# Reshaping a minibinder for a biotin/lipoyl-binding protein

The target is a biotin/lipoyl-binding protein from a Clostridiaceae bacterium: MKTYKVSVNDKEYIVKLEEVDADTAVAQSAAPAAQTVQPTAAASGEGERITAPLQGVILKLHVQPGTAVKSGDIVLIIEAMKLENEVVAPRDGVVQEVFVKEGQTVDAEDALYSLV

The starting design is a 76-residue minibinder: GLPFSNDPDSEDTQAVFRENPDLKKMYDEIYEAYKAGKVTKEIRRKQQRFNRRLMRLLRQWWRRNGPAVARRRAAQ

This is the structural model for those sequences.
Amino acid sequence: MKTYKVSVNDKEYIVKLEEVDADTAVAQSAAPAAQTVQPTAAASGEGERITAPLQGVILKLHVQPGTAVKSGDIVLIIEAMKLENEVVAPRDGVVQEVFVKEGQTVDAEDALYSLV
Amino acid sequence: GLPFSNDPDSEDTQAVFRENPDLKKMYDEIYEAYKAGKVTKEIRRKQQRFNRRLMRLLRQWWRRNGPAVARRRAAQ
């Protein structure tokens, strides 16, 4: 079993590969690295983690893993500052994972979802 | 989480509002638009600018005051 690190779109991915017929990608790093790769979640890909802009409570979640989004689409709404704060997708992509549920309290910079 | 609060009633945010009355005015305008049910795209853009500025000012405020505030809060 081999572990590889991949850089894609300024994101580092760690992949675990078996030379027969398996491909896996795991974990993300901000530093770009060339060539042969460390595994990240290869089957679903390691996405960019999108974080909360403010501390608050998740009011509504418009996406689930697998949802295709475009830049500017509302992904979720956070109640913060006694206001509804729309968290929008920063770019086109597919939601890989959602780390939060409606009603959950989050702090600023907590991961909300990942985008591939 | 972060060591400071963006709750509008918190000591931290109230201190930032006292130092930055224009930020407080901006918040009040956004809040009144929500109360009136008149949240336009312009208000949502203003809200995004407000959020960024508030968080920047809270971080600056915490750098100046955080050690003293943390000690005071730990002592109860």
């Amino acid at each position: 079993m081999k572990t590889y690190k991949v850089s894609v779109n300024d994101k580092e991915y760690i992949v675990k590969l078996e030379e027969v017929d398996a491909d896996t990608a795991v974990a993300q790093s901000a530093a770009p690295a060339a060539q042969t790769v460390q595994p990240t979640a290869a089957a679903s890909g390691e996405g960019e983690r999108i974080t909360a802009p403010l501390q608050g409570v998740i009011l509504k979640l418009h996406v689930q893993p697998g949802t295709a989004v475009k830049s500017g689409d509302i992904v979720l709404i956070i109640e913060a500052m006694k206001l509804e704060n729309e968290v929008v997708a920063p770019r086109d992509g597919v939601v890989q994972e959602v780390f939060v549920k409606e009603g959950q309290t989050v702090d600023a910079e907590d991961a909300l979802y990942s985008l591939v | 989480g972060l060591p400071f609060s963006n709750d509008p009633d918190s000591e931290d945010t109230q201190a930032v509002f006292r130092e930055n009355p224009d930020l407080k005015k901006m918040y009040d305008e956004i809040y009144e638009a929500y109360k009136a049910g008149k949240v336009t795209k312009e208000i949502r853009r203003k809200q995004q600018r407000f959020n960024r500025r508030l968080m920047r000012l809270l971080r600056q405020w915490w750098r100046r005051n955080g050690p003293a505030v943390a000690r005071r809060r730990a002592a109860q």

The site on the target combines strand residues A80, L83, E84, N85, E86 and V88 with loop residues P53, L54, Q55, I74, M81, K82, D107 and A108. Every structure and binding outcome here is computed rather than measured. Each design is made from, and compared with, the best one so far, called the incumbent.

## Design 1: F17D

Problem: What happens when aspartate replaces phenylalanine in the binder's first helix?

Solution: Predicted affinity falls, and the starting design stays. F17 only grazes target M81, and with D17 the model cannot place the binder reliably. A charge may be unwelcome beside methionine, or the ring may help support the binder's own fold.

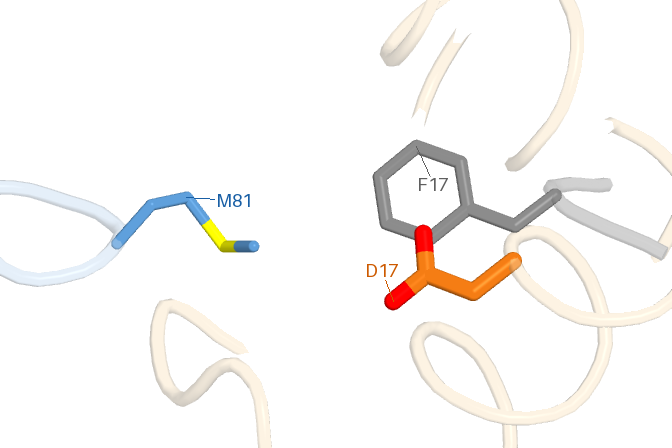
F17D beside target M81, with the old side chain in gray, the new one in orange and the target in blue. Each close-up shows one of several predicted models, with close polar atoms joined by dashes; a bond that most other predictions lack is treated as absent in the text.

## Design 2: I30L and L54K

Problem: How does the binder fare with leucine at position 30 in helix 2 and lysine at position 54 in helix 3?

Solution: It is predicted to bind far worse, so both changes are dropped. In the incumbent, I30 rests against target L83 and binder L54 against target M81. The variant has no dependable pose. Putting a charged lysine into a hydrophobic contact is a plausible cause, but the two effects cannot be separated.

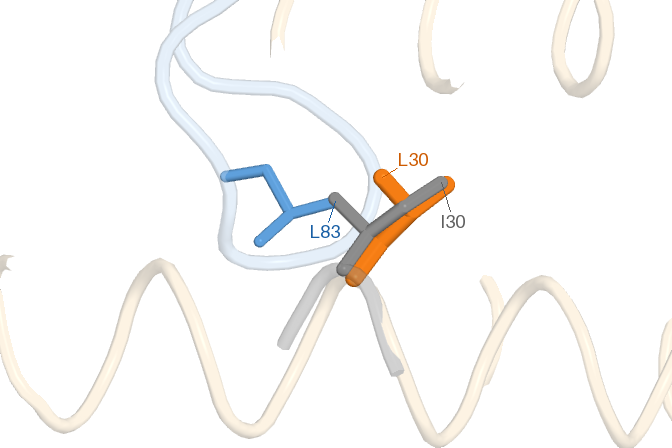
I30L near target L83, with the variant laid onto the earlier design's pose.

## Design 3: P8L

Problem: What comes of trading proline for leucine in the binder's opening loop?

Solution: The modelled interface improves, and P8L is carried forward. P8 touches target M81 and K82, whereas L8 touches only K82, and binder D9 loses its salt bridge to that lysine. These losses do not explain the gain. Perhaps removing proline's backbone constraint lets the loop settle more comfortably.

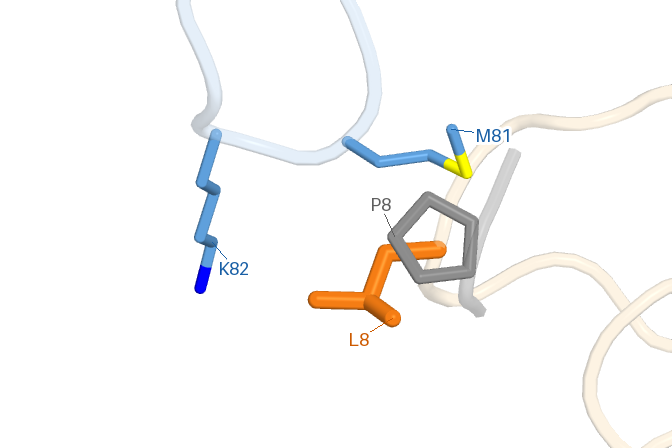
P8L with target M81 and K82.

## Design 4: N6H and Y31E

Problem: What if the opening loop takes a histidine while helix 2 takes a glutamate?

Solution: Predicted affinity falls sharply, and the incumbent stands. Binder N6 lies against target L54 and Q55 and hydrogen-bonds to the Q55 backbone, while binder Y31 covers target K82 and L83. The variant's placement is too uncertain to read contacts from. Histidine may fit the loop poorly, or glutamate may be too polar for the target's leucine; neither change is tested alone.

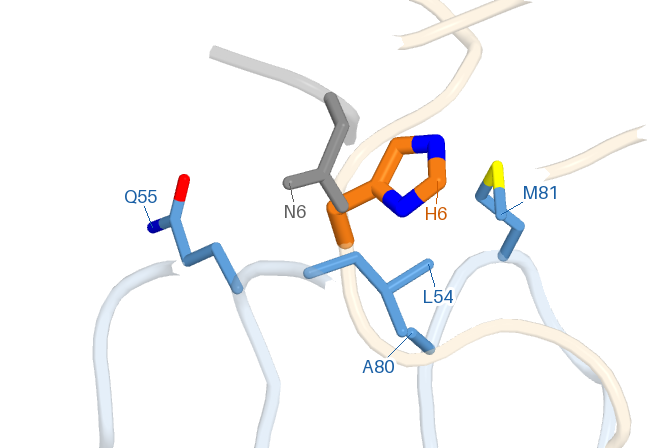
N6H with target L54, Q55, A80 and M81, the variant overlaid on the earlier design's pose.

## Design 5: Y27M

Problem: How does methionine compare with tyrosine at position 27 in helix 2?

Solution: By the model, this design is less likely to bind, so Y27 remains. The tyrosine hydrogen-bonds to the backbone of target M81 and leans on target L83, while M27 makes no lasting contact. Binder Y31 picks up a bond to that backbone, but binder I30 loses touch with L83. A ring tipped with a hydroxyl seems to do two jobs that methionine cannot.

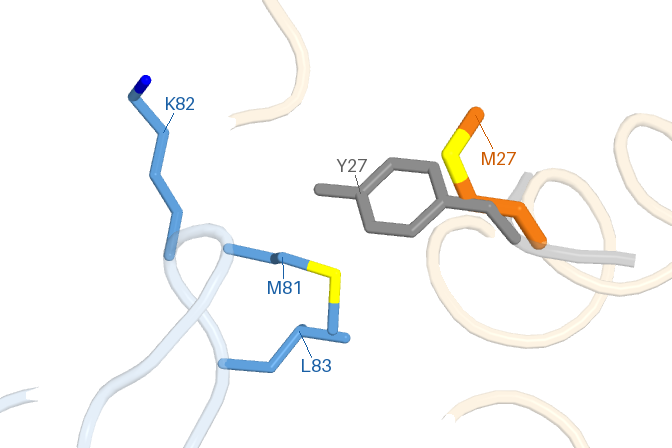
Y27M with target M81, K82 and L83.

## Design 6: L2N

Problem: What does asparagine do in place of leucine near the binder's N-terminus?

Solution: The change is expected to reduce affinity and is set aside. L2 sits against target A108, whereas N2 merely brushes target D107 and A108. Alanine's methyl group probably suits a nonpolar partner better than an amide.

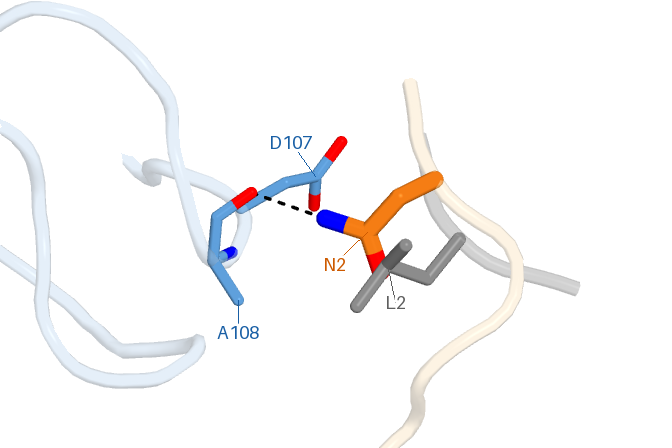
L2N beside target D107 and A108.

## Design 7: F50M

Problem: Does it matter whether position 50 in helix 3 holds phenylalanine or methionine?

Solution: Predicted affinity is about the same, and the incumbent keeps F50. Both side chains lie against target M81, which suggests that this contact depends more on hydrophobic surface than on an aromatic ring.

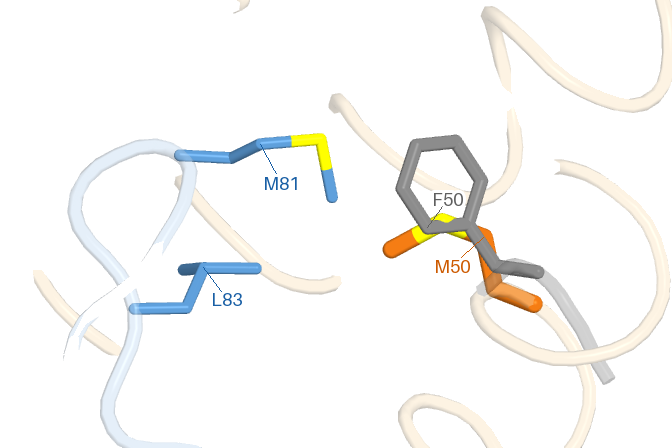
F50M with target M81 and L83.

## Design 8: Y34R

Problem: What follows when arginine replaces the tyrosine at position 34 in helix 2?

Solution: Predicted affinity rises, and Y34R joins P8L in the incumbent. Both side chains hydrogen-bond to the backbone of target E84. Arginine trades the tyrosine's packing against target L83 for packing against E84 and adds a salt bridge to target E86. Binder Q47 also loses contact with L83, but the charge pairing on this acidic stretch appears to outweigh the losses.

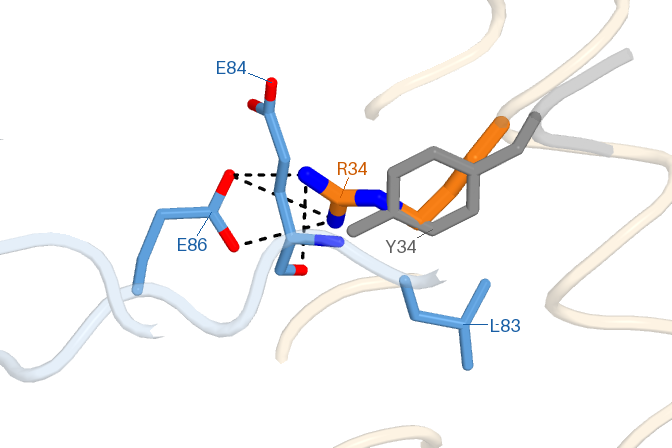
Y34R with target L83, E84 and E86.

## Design 9: L54F

Problem: How does the binder's third helix respond to phenylalanine at position 54?

Solution: The modelled interface deteriorates, so the leucine stays. Either residue meets target M81, and the contacts alone do not account for the difference. The larger, stiffer ring may be harder to fit around a methionine that other binder side chains also touch.

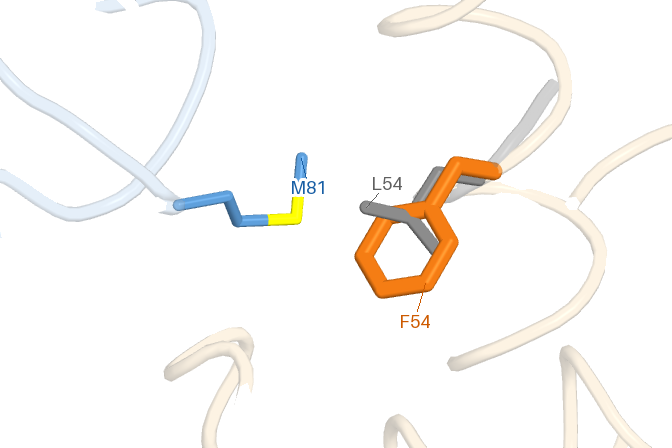
Binder L54F beside target M81, with the old binder laid onto the new pose.

## Design 10: Y31I

Problem: What is the effect of isoleucine at position 31 in helix 2?

Solution: The design is predicted to bind worse and is not kept. I31 contacts target L83, just as Y31 does, so no lost partner explains the result. Isoleucine branches close to the backbone, which may restrict how it packs from a helix.

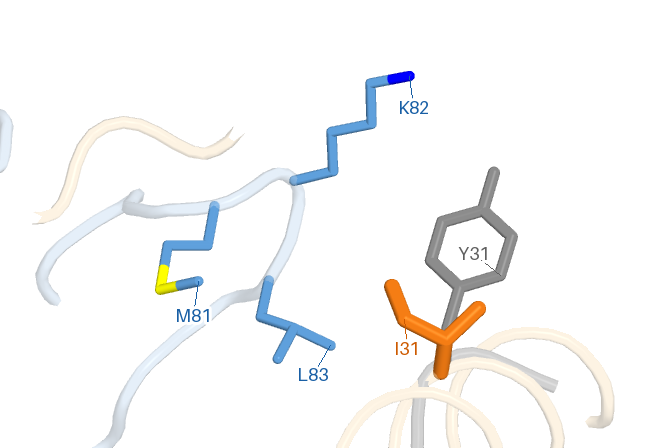
Y31I with target M81, K82 and L83.

## Design 11: N6D

Problem: What happens when the asparagine at loop position 6 becomes aspartate?

Solution: Predicted affinity falls, and N6 is retained. D6 keeps both the packing against target Q55 and the hydrogen bond to its backbone, but loses contact with target L54. Since the two side chains are similar in size, the likelier problem is a negative charge near a leucine and backbone carbonyls.

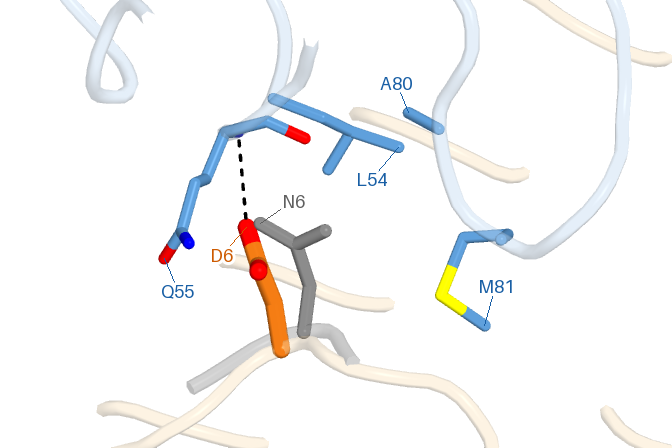
N6D with target L54, Q55, A80 and M81.

## Design 12: L2P and Y31L

Problem: How do proline near the N-terminus and leucine at position 31 in helix 2 perform together?

Solution: The pair is expected to enhance affinity, and both changes enter the incumbent. L2 by now only skims target A108, while P2 settles against it. L31 keeps the tyrosine's contact with target L83. Proline may steady the loop, and leucine may fit the helix better than isoleucine does, but neither change can be credited alone.

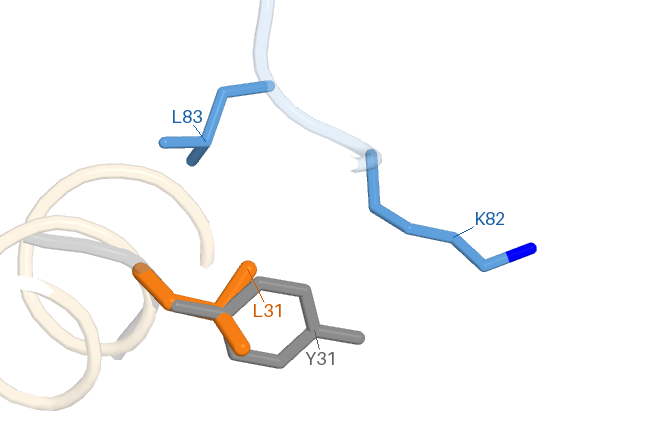
Y31L with target K82 and L83.

## Design 13: N6F

Problem: What does phenylalanine do at position 6 in the opening loop?

Solution: The modelled interface deteriorates severely, and N6 stays. F6 still touches target L54 and Q55, but the hydrogen bond to the Q55 backbone is gone. Because N6D keeps that bond and also fares worse, the position seems to need a side chain that is compact and neutral as well as able to hydrogen-bond.

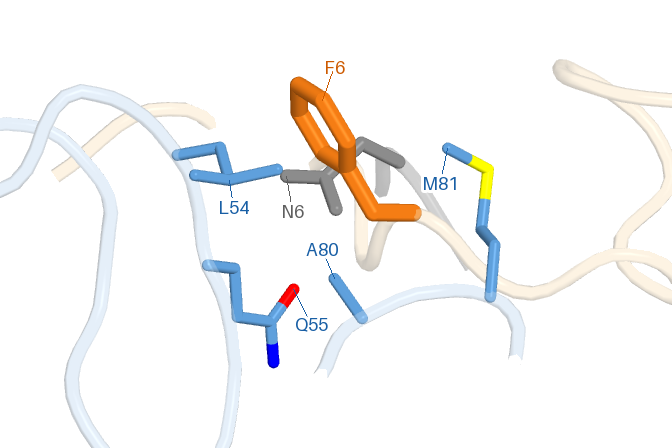
N6F with target L54, Q55, A80 and M81.

## Design 14: D12E

Problem: What comes of lengthening aspartate to glutamate in helix 1?

Solution: The design is more likely to bind, by the model, and becomes the incumbent. Neither residue has a persistent contact with the target, so the interface offers no explanation. Glutamate is generally more at home within a helix and may stabilize the binder itself.

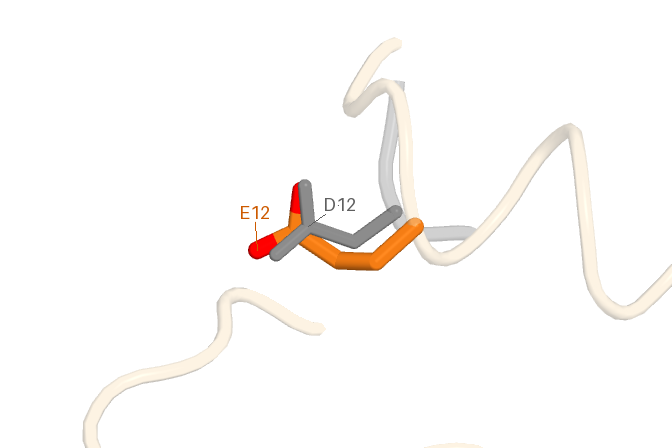
D12E, with no target residue close enough to be drawn.

## Design 15: R34H

Problem: How does histidine compare with arginine at position 34 in helix 2?

Solution: Predicted affinity drops, so R34 remains. H34 rests against target L83 and E84, but lacks arginine's hydrogen bond to the E84 backbone and its salt bridge to target E86. Shorter and mostly uncharged, histidine probably cannot serve both partners.

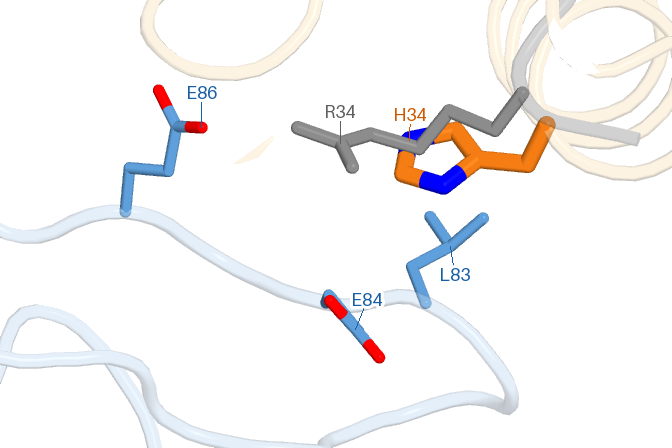
R34H with target L83, E84 and E86.

## Design 16: L31M

Problem: What if methionine replaces the leucine at position 31 in helix 2?

Solution: Predicted affinity is essentially unchanged, and the incumbent keeps L31. Methionine preserves the contact with target L83 and also reaches target K82, to no evident benefit. Both side chains are hydrophobic and lack isoleucine's branch near the backbone, which may be why they perform alike.

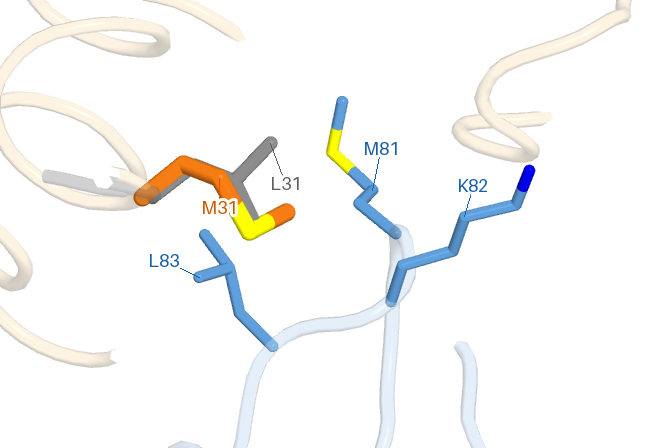
L31M with target M81, K82 and L83.

## The final design

The best design overall carries L2P, P8L, D12E, Y31L and Y34R: GPPFSNDLDSEETQAVFRENPDLKKMYDEILEARKAGKVTKEIRRKQQRFNRRLMRLLRQWWRRNGPAVARRRAAQ

It is predicted to bind far better than the starting design, and the model is confident in its interface.

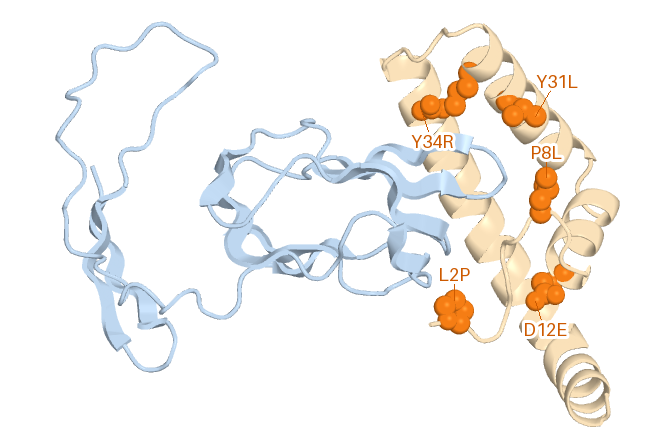
The whole final complex, with the target in pale blue, the binder in pale orange and the side chains that differ from the start as orange spheres.

## What this target wants from a binder

The predictions favor a hydrophobic cradle around target M81 and L83. Binder F17, Y27, F50 and L54 surround the methionine, while binder Y27, I30 and L31 meet the leucine. Methionine serves about equally well at binder positions 31 and 50, but shape seems to matter: isoleucine at 31 and phenylalanine at 54 both lower predicted affinity.

Around that cradle, the predictions favor side chains that hydrogen-bond to the target's backbone: asparagine at binder position 6 for Q55, tyrosine at 27 for M81, and arginine at 34 for E84, where it also pairs with target E86. Binder Q47 and N51 hydrogen-bond to target N85, although no design tests them. Leucine at 8 and glutamate at 12 are preferred for reasons the contacts do not reveal, and a nonpolar residue at 2 appears to suit target A108.

The changes to avoid, by these predictions, are aspartate or a bulky ring at binder position 6, and replacements that give up the backbone bonds at 27 and 34. Charges in the cradle also look risky, though only F17D tests that on its own.